Scientist: The target is glycerol dehydratase from Clostridia, with this sequence: MIVKKPAIFIYTSEPDREILREICAGIEEEGVFYEIKEQTLVPKDARSTAARFAWQAAQDSMLGSGIGVSQRDAALQMRGLSVDRCVESYHVPTQAQCRKLGANSARAIKKMPFK

The starting design is a minibinder of 63 residues: SPEEERARLAQSRAEVYKEMIYLPIRKKAEETGSEGDRALYESHYKQFKEYLIEQNVSLSLLN

This is the structural model for those sequences.
Amino acid sequence: MIVKKPAIFIYTSEPDREILREICAGIEEEGVFYEIKEQTLVPKDARSTAARFAWQAAQDSMLGSGIGVSQRDAALQMRGLSVDRCVESYHVPTQAQCRKLGANSARAIKKMPFK
Amino acid sequence: SPEEERARLAQSRAEVYKEMIYLPIRKKAEETGSEGDRALYESHYKQFKEYLIEQNVSLSLLN
Repeated sequence: MIVKKPAIFIYTSEPDREILREICAGIEEEGVFYEIKEQTLVPKDARSTAARFAWQAAQDSMLGSGIGVSQRDAALQMRGLSVDRCVESYHVPTQAQCRKLGANSARAIKKMPFK
Repeated sequence: SPEEERARLAQSRAEVYKEMIYLPIRKKAEETGSEGDRALYESHYKQFKEYLIEQNVSLSLLN
């Protein structure tokens, strides 16, 4: 029997490379697995897109933590929160904010205070 | 403004942490009364309080 590793899901559509890279680095620093999954259906509102992606990713992940990245928008969600209530969301986040968002996705799973 | 956005994000993170992590831990400690559950709650209370101060978010969230 092959056991799949639980992972944080990062749902993307045309993600800014630097934003995605820094988010992933934040997760890696906290020691949790993640999977990047490009999406084919994209709402027109870029901020709403990232938030919707984060929500869906959290729903789909066994770990219950999800990230959405669409162009230069990023959002973090946890399973159990409504679609309108992200843990955090950004339009054009700095590198530090991206690193923090990634770390916080892992901290949600580890039940640690957010950065 | 950047300050307003930072405050909004800090508030959101604090509210989510309270609802999804802090309150369930507090509830378990209240229900069981065990030494272990109480210790975990005390640790999270201290961390949450320190977090609220650091982020300039109201301490009323501790209630």

All structures and binding outcomes discussed here come from computational prediction, and none is measured.

What happens with the binder substitution M20Q?

Colleague: It ranks far worse than the starting design, which remains our baseline. M20, on the binder's first helix, rests against the target's M78 and L81. Glutamine is similar in length but ends in a polar amide, which probably suits those hydrophobic neighbours poorly. The variant has no reliable predicted placement on the target.

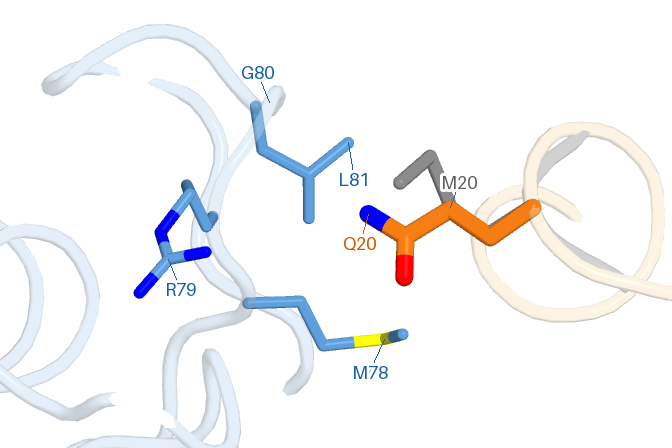
M20Q is laid onto the earlier pose, with the old side chain in gray, the new one in orange and target residues M78, R79, G80 and L81 in blue. Each close-up shows one of several predicted models, with close polar atoms joined by dashes; the discussion ignores those that don't recur across predictions.

Scientist: What about E19R, next door?

Colleague: That design scores far below the baseline. The binder's E19 forms a salt bridge with the target's R85. Arginine would put a positive charge opposite another, and that repulsion may be part of why the modelled complex becomes uncertain.

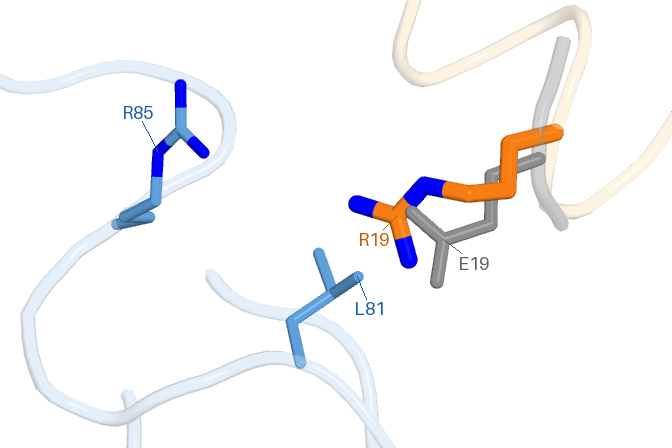
E19R is shown with target residues L81 and R85.

Scientist: And an uncharged residue there, E19M?

Colleague: The predicted effect is again strongly negative, with no dependable pose. Methionine has no charge to repel the target's R85, but it cannot form the salt bridge either. Together, the two substitutions suggest that losing the charge pair is costly in itself, so E19 stays.

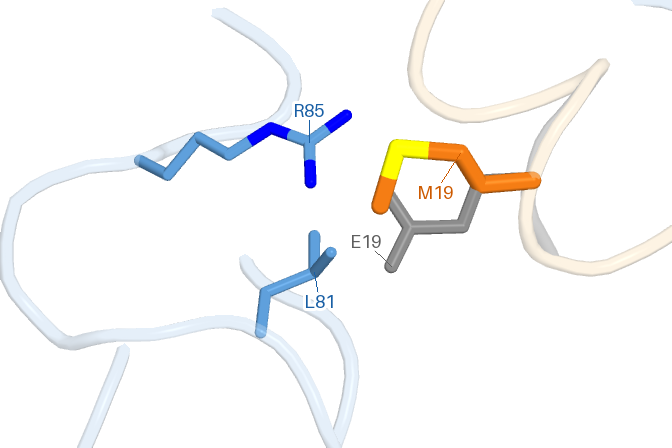
E19M is overlaid on the earlier pose beside target residues L81 and R85.

Scientist: How does Y51A, on the binder's second helix, fare?

Colleague: It is expected to hurt a great deal. The Y51 ring lies against the target's F114, and with alanine the binder finds no convincing position. A lone methyl group probably leaves too little hydrophobic bulk in this region.

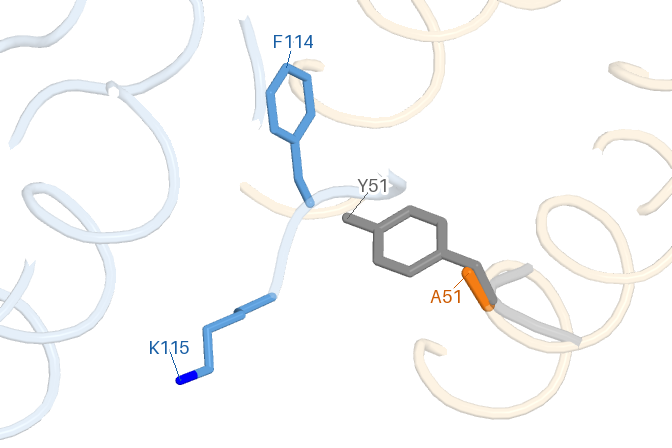
Y51A is laid onto the earlier pose with target residues F114 and K115.

Scientist: Back on the first helix, what does M20K do?

Colleague: It ranks far below the baseline. Lysine would bring a charge to the target's M78 and L81, where methionine offers a nonpolar surface, and no clear binding mode emerges. As with glutamine, the likely lesson is that this patch prefers a hydrophobic partner.

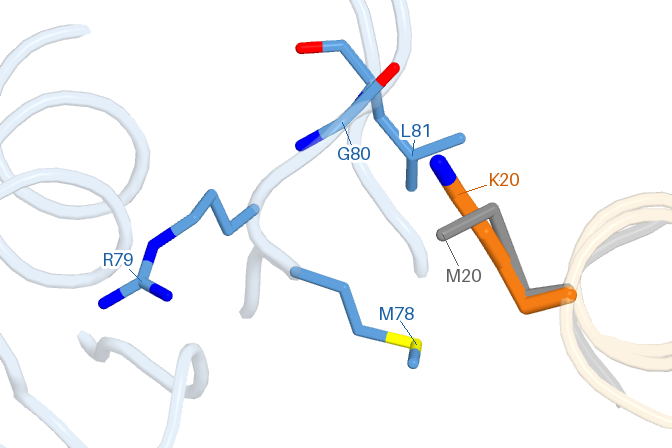
M20K is superimposed on the earlier pose near target residues M78, R79, G80 and L81.

Scientist: What is the effect of E15W?

Colleague: Strongly negative, according to the prediction. E15, on the first helix, only grazes the target's R85, yet the tryptophan variant cannot be placed reliably. Losing a negative charge near that arginine or adding a bulky ring might matter, but so slight a contact does not explain so large a drop.

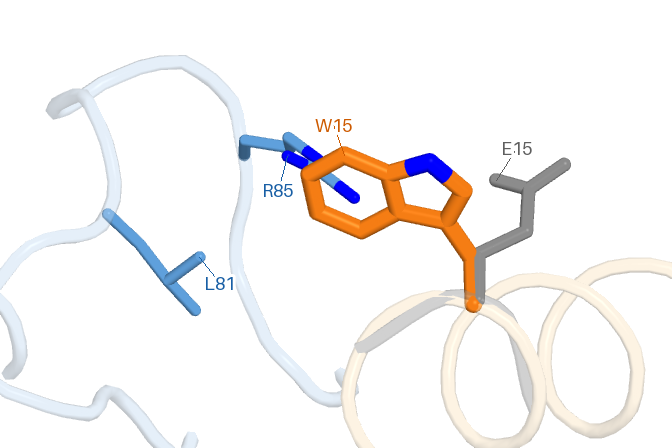
E15W is laid onto the earlier pose beside target residues L81 and R85.

Scientist: How about R8L, earlier in the same helix?

Colleague: This design also scores far below the baseline. The binder's R8 has no persistent contact with the target, and the leucine variant gives no trustworthy pose to inspect. The contacts leave this result unexplained.

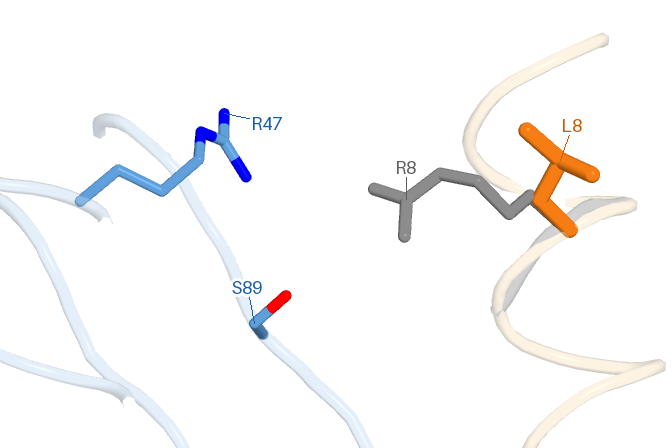
R8L is overlaid on the earlier pose with target residues R47 and S89.

Scientist: What does Y51I do to the starting design?

Colleague: It ranks worse, though the drop is smaller than with alanine. Tyrosine's contact with the target's F114 gives way to an uncertain placement. Isoleucine retains more hydrophobic bulk than alanine, which may soften the loss, but the baseline keeps Y51.

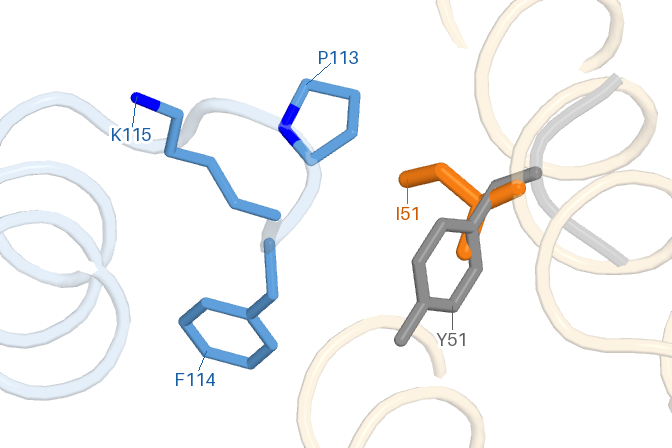
Y51I is laid onto the earlier pose near target residues P113, F114 and K115.

Scientist: And I21D?

Colleague: It is expected to hurt. I21, on the binder's first helix, leans on the target's K111. Aspartate might seem a natural partner for lysine, but the variant has no well-defined pose. Much of a lysine side chain is hydrocarbon, and isoleucine probably fits against that stretch better than a short, charged group does.

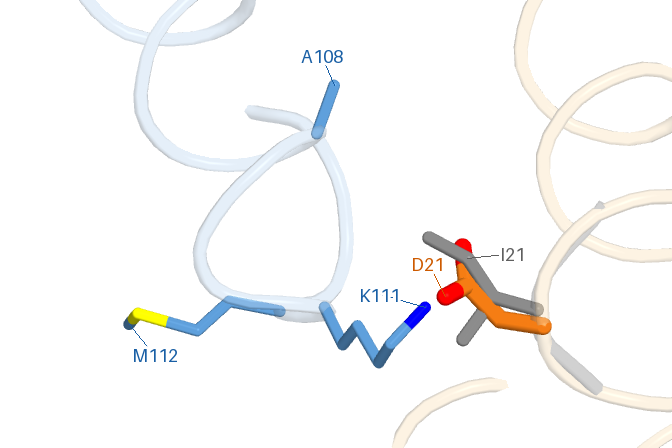
I21D is superimposed on the earlier pose with target residues A108, K111 and M112.

Scientist: What happens with R6E, near the start of the first helix?

Colleague: It ranks far better and becomes the baseline. R6 makes no lasting target contact, and E6 only brushes the target's Q97, so direct contacts hardly account for the gain. The binder's R13 also now sits near the target's K100, a pairing of like charges. One possible reading is that a more negative binder suits a target surface rich in lysine and arginine.

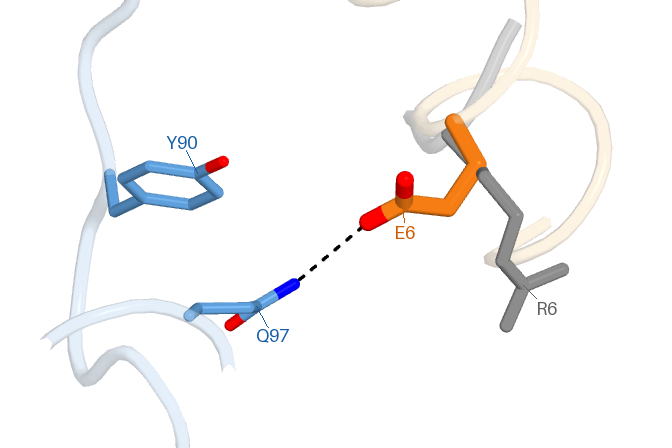
R6E is shown with target residues Y90 and Q97.

Scientist: With E6 carried forward, how does S12E compare?

Colleague: It scores far below the new baseline. S12, on the first helix, hydrogen bonds to the backbone of the target's V87. A small side chain can sit that close to another chain's backbone, whereas the longer, charged glutamate probably cannot. The prediction no longer settles on a complex.

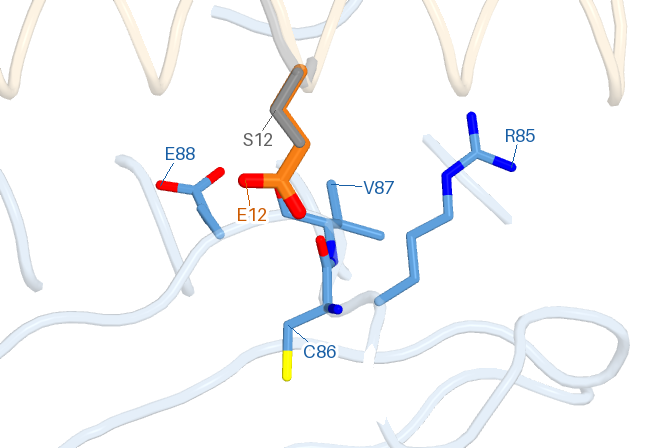
S12E is laid onto the earlier pose beside target residues R85, C86, V87 and E88.

Scientist: What about its neighbour, with R13Y?

Colleague: The predicted effect is large and negative. Despite lying near the target's K100, R13 forms a salt bridge with target E88, hydrogen bonds to Y90 and the K115 backbone, and rests against F114. With tyrosine the binder adopts a different pose, in which Y13 meets the target's V3, K4, K5, P6 and F33. Arginine's reach, charge and hydrogen bond donors seem to anchor the original arrangement.

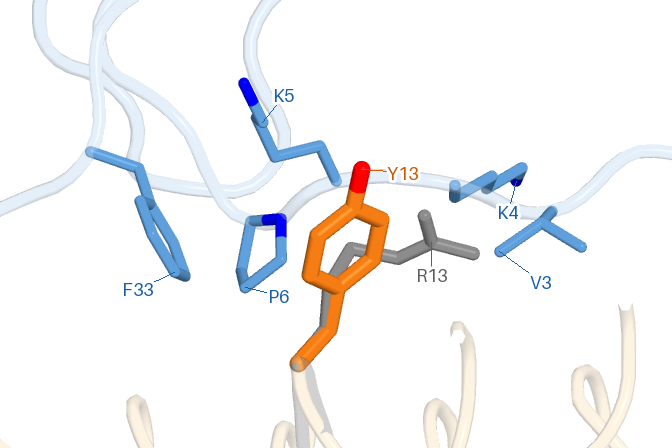
R13Y is shown with the old binder laid onto the new pose, near target residues V3, K4, K5, P6 and F33.

Scientist: How does Y51I fare on the baseline that carries E6?

Colleague: Here it ranks better, and I51 is carried forward. In this background Y51 touches the target's P113 and F114, while isoleucine keeps only P113, so the contacts do not explain the gain. The same substitution ranks worse in the starting design, and the sequences differ only by R6E. Perhaps E6 steadies the complex enough that a smaller hydrophobic residue can serve in place of the ring.

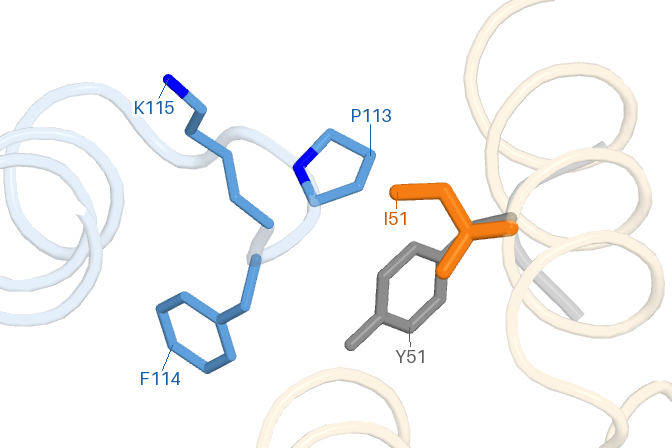
Y51I is shown with target residues P113, F114 and K115.

Scientist: What does I21W do?

Colleague: It scores about level with the baseline, so I21 stays. Tryptophan keeps the contact with the target's K111, reaches M78 and hydrogen bonds to the backbone of A108. Elsewhere, the binder's H44 comes against target K111, while its S12 loses the hydrogen bond to the target's V87 backbone. The gains and the loss may offset each other.

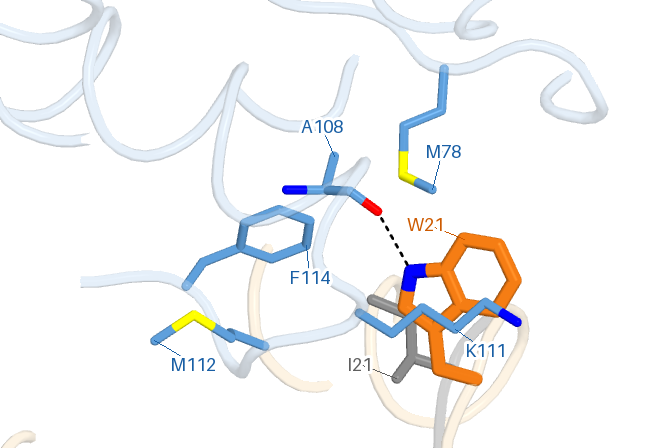
I21W is shown among target residues M78, A108, K111, M112 and F114.

Scientist: And Q55M, on the second helix?

Colleague: That is expected to hurt badly. Q55 makes only glancing contact with the target's F114 and K115, and with methionine the binder's placement becomes doubtful. A polar residue may suit this edge of the interface, though the contacts offer little to explain the size of the effect.

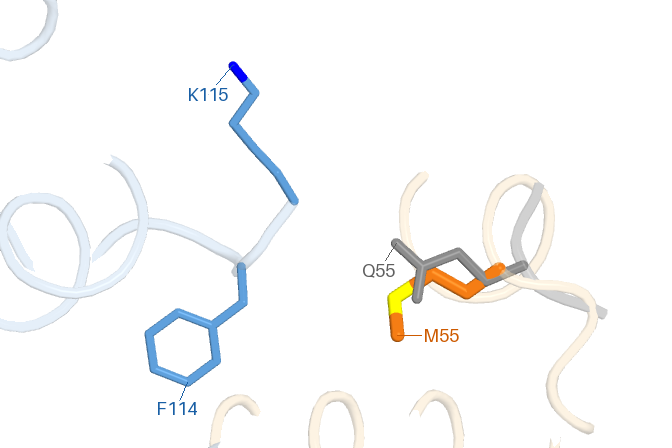
Q55M is overlaid on the earlier pose with target residues F114 and K115.

Scientist: How does Y17I compare?

Colleague: It ranks far worse. From the first helix, Y17 spreads across the target's M112, P113 and F114. The shorter, branched isoleucine probably cannot cover that loop as a broad aromatic ring does, and the design has no reliable pose.

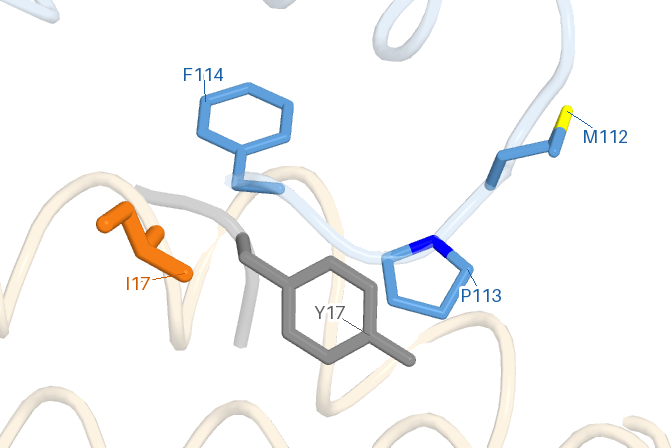
Y17I is shown beside target residues M112, P113 and F114.

Scientist: What about E6W?

Colleague: It scores below the baseline, so E6 is kept. Glutamate's light contact with the target's Q97 disappears, and tryptophan finds no consistent partner. The binder's H44 gains contact with target K111, but its L9 loses target E88 and its S12 loses the bond to the V87 backbone. Glutamate outranks both arginine and tryptophan here, which suggests that the negative charge itself is useful.

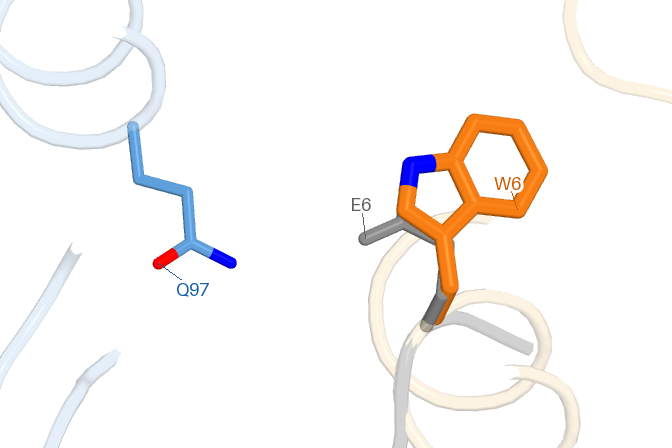
E6W is shown with target residue Q97.

Scientist: And L9N, a turn further along that helix?

Colleague: The predicted effect is positive, and this design becomes the baseline. Like leucine, asparagine sits against the target's E88 and Y90, but it adds a hydrogen bond to the backbone of S89. An amide plausibly suits this strand because it can pair with backbone groups. The binder's E5 now also touches target Y90 and bonds to the H91 backbone, and its E6 hydrogen bonds to Y90. Meanwhile, the binder's I51 loses contact with target P113.

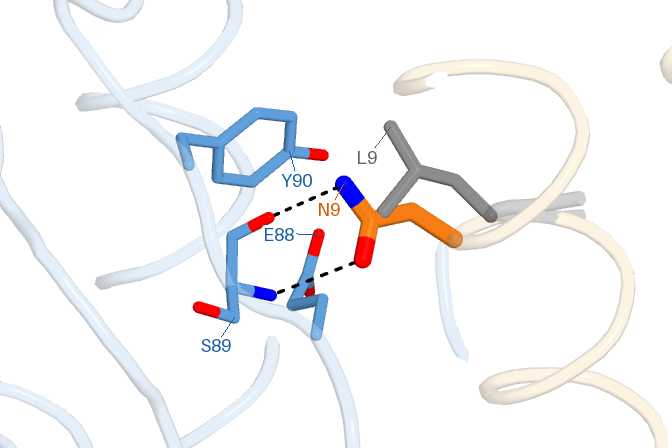
L9N is shown with target residues E88, S89 and Y90.

Scientist: Which design ranks best overall?

Colleague: The one carrying R6E, L9N and Y51I. It ranks far better than the start, and its interface is predicted with confidence. Its sequence is: SPEEEEARNAQSRAEVYKEMIYLPIRKKAEETGSEGDRALYESHYKQFKEILIEQNVSLSLLN

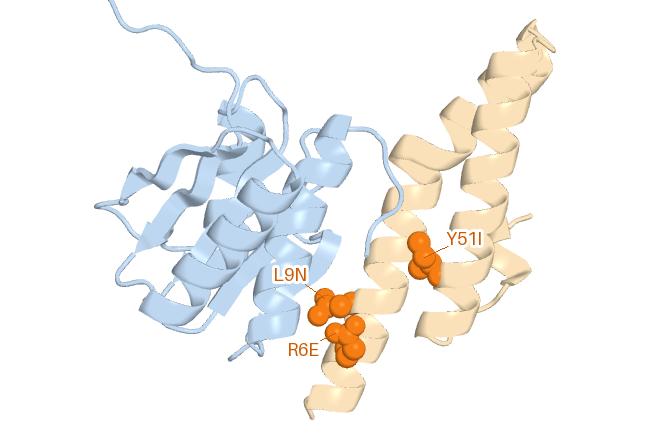
The whole final complex is shown with the target in pale blue, the binder in pale orange and the side chains that differ from the start as orange spheres.

Scientist: So what does this target want from a binder?

Colleague: The predictions favor a first helix with a polar stretch followed by a largely hydrophobic one. In the polar stretch, they favor glutamate at binder position 6, asparagine at 9, a small serine at 12 and arginine at 13. Along with E5, these form hydrogen bonds along the target from C86 to H91, and R13 pairs with target E88. Further on, the binder's V16, M20 and I21 supply nonpolar surface to the target's M78, L81, V87, K111 and F114. An aromatic ring at binder position 17 covers the target loop from M112 to F114, and an acid at 19 pairs with target R85.

On the second helix, the binder's H44 and Q47 meet that same loop, and glutamine is favored over methionine at 55. Position 51 appears to need some hydrophobic bulk, with isoleucine preferred only once E6 is present.

The predictions disfavor polar or charged replacements at binder positions 20 and 21, loss of the acid at 19, a long charged residue at 12 and tyrosine at 13. They also caution against assuming that residues with little contact, such as the binder's R8 and E15, are free to change, or that added contacts, as with I21W, must make a design rank better.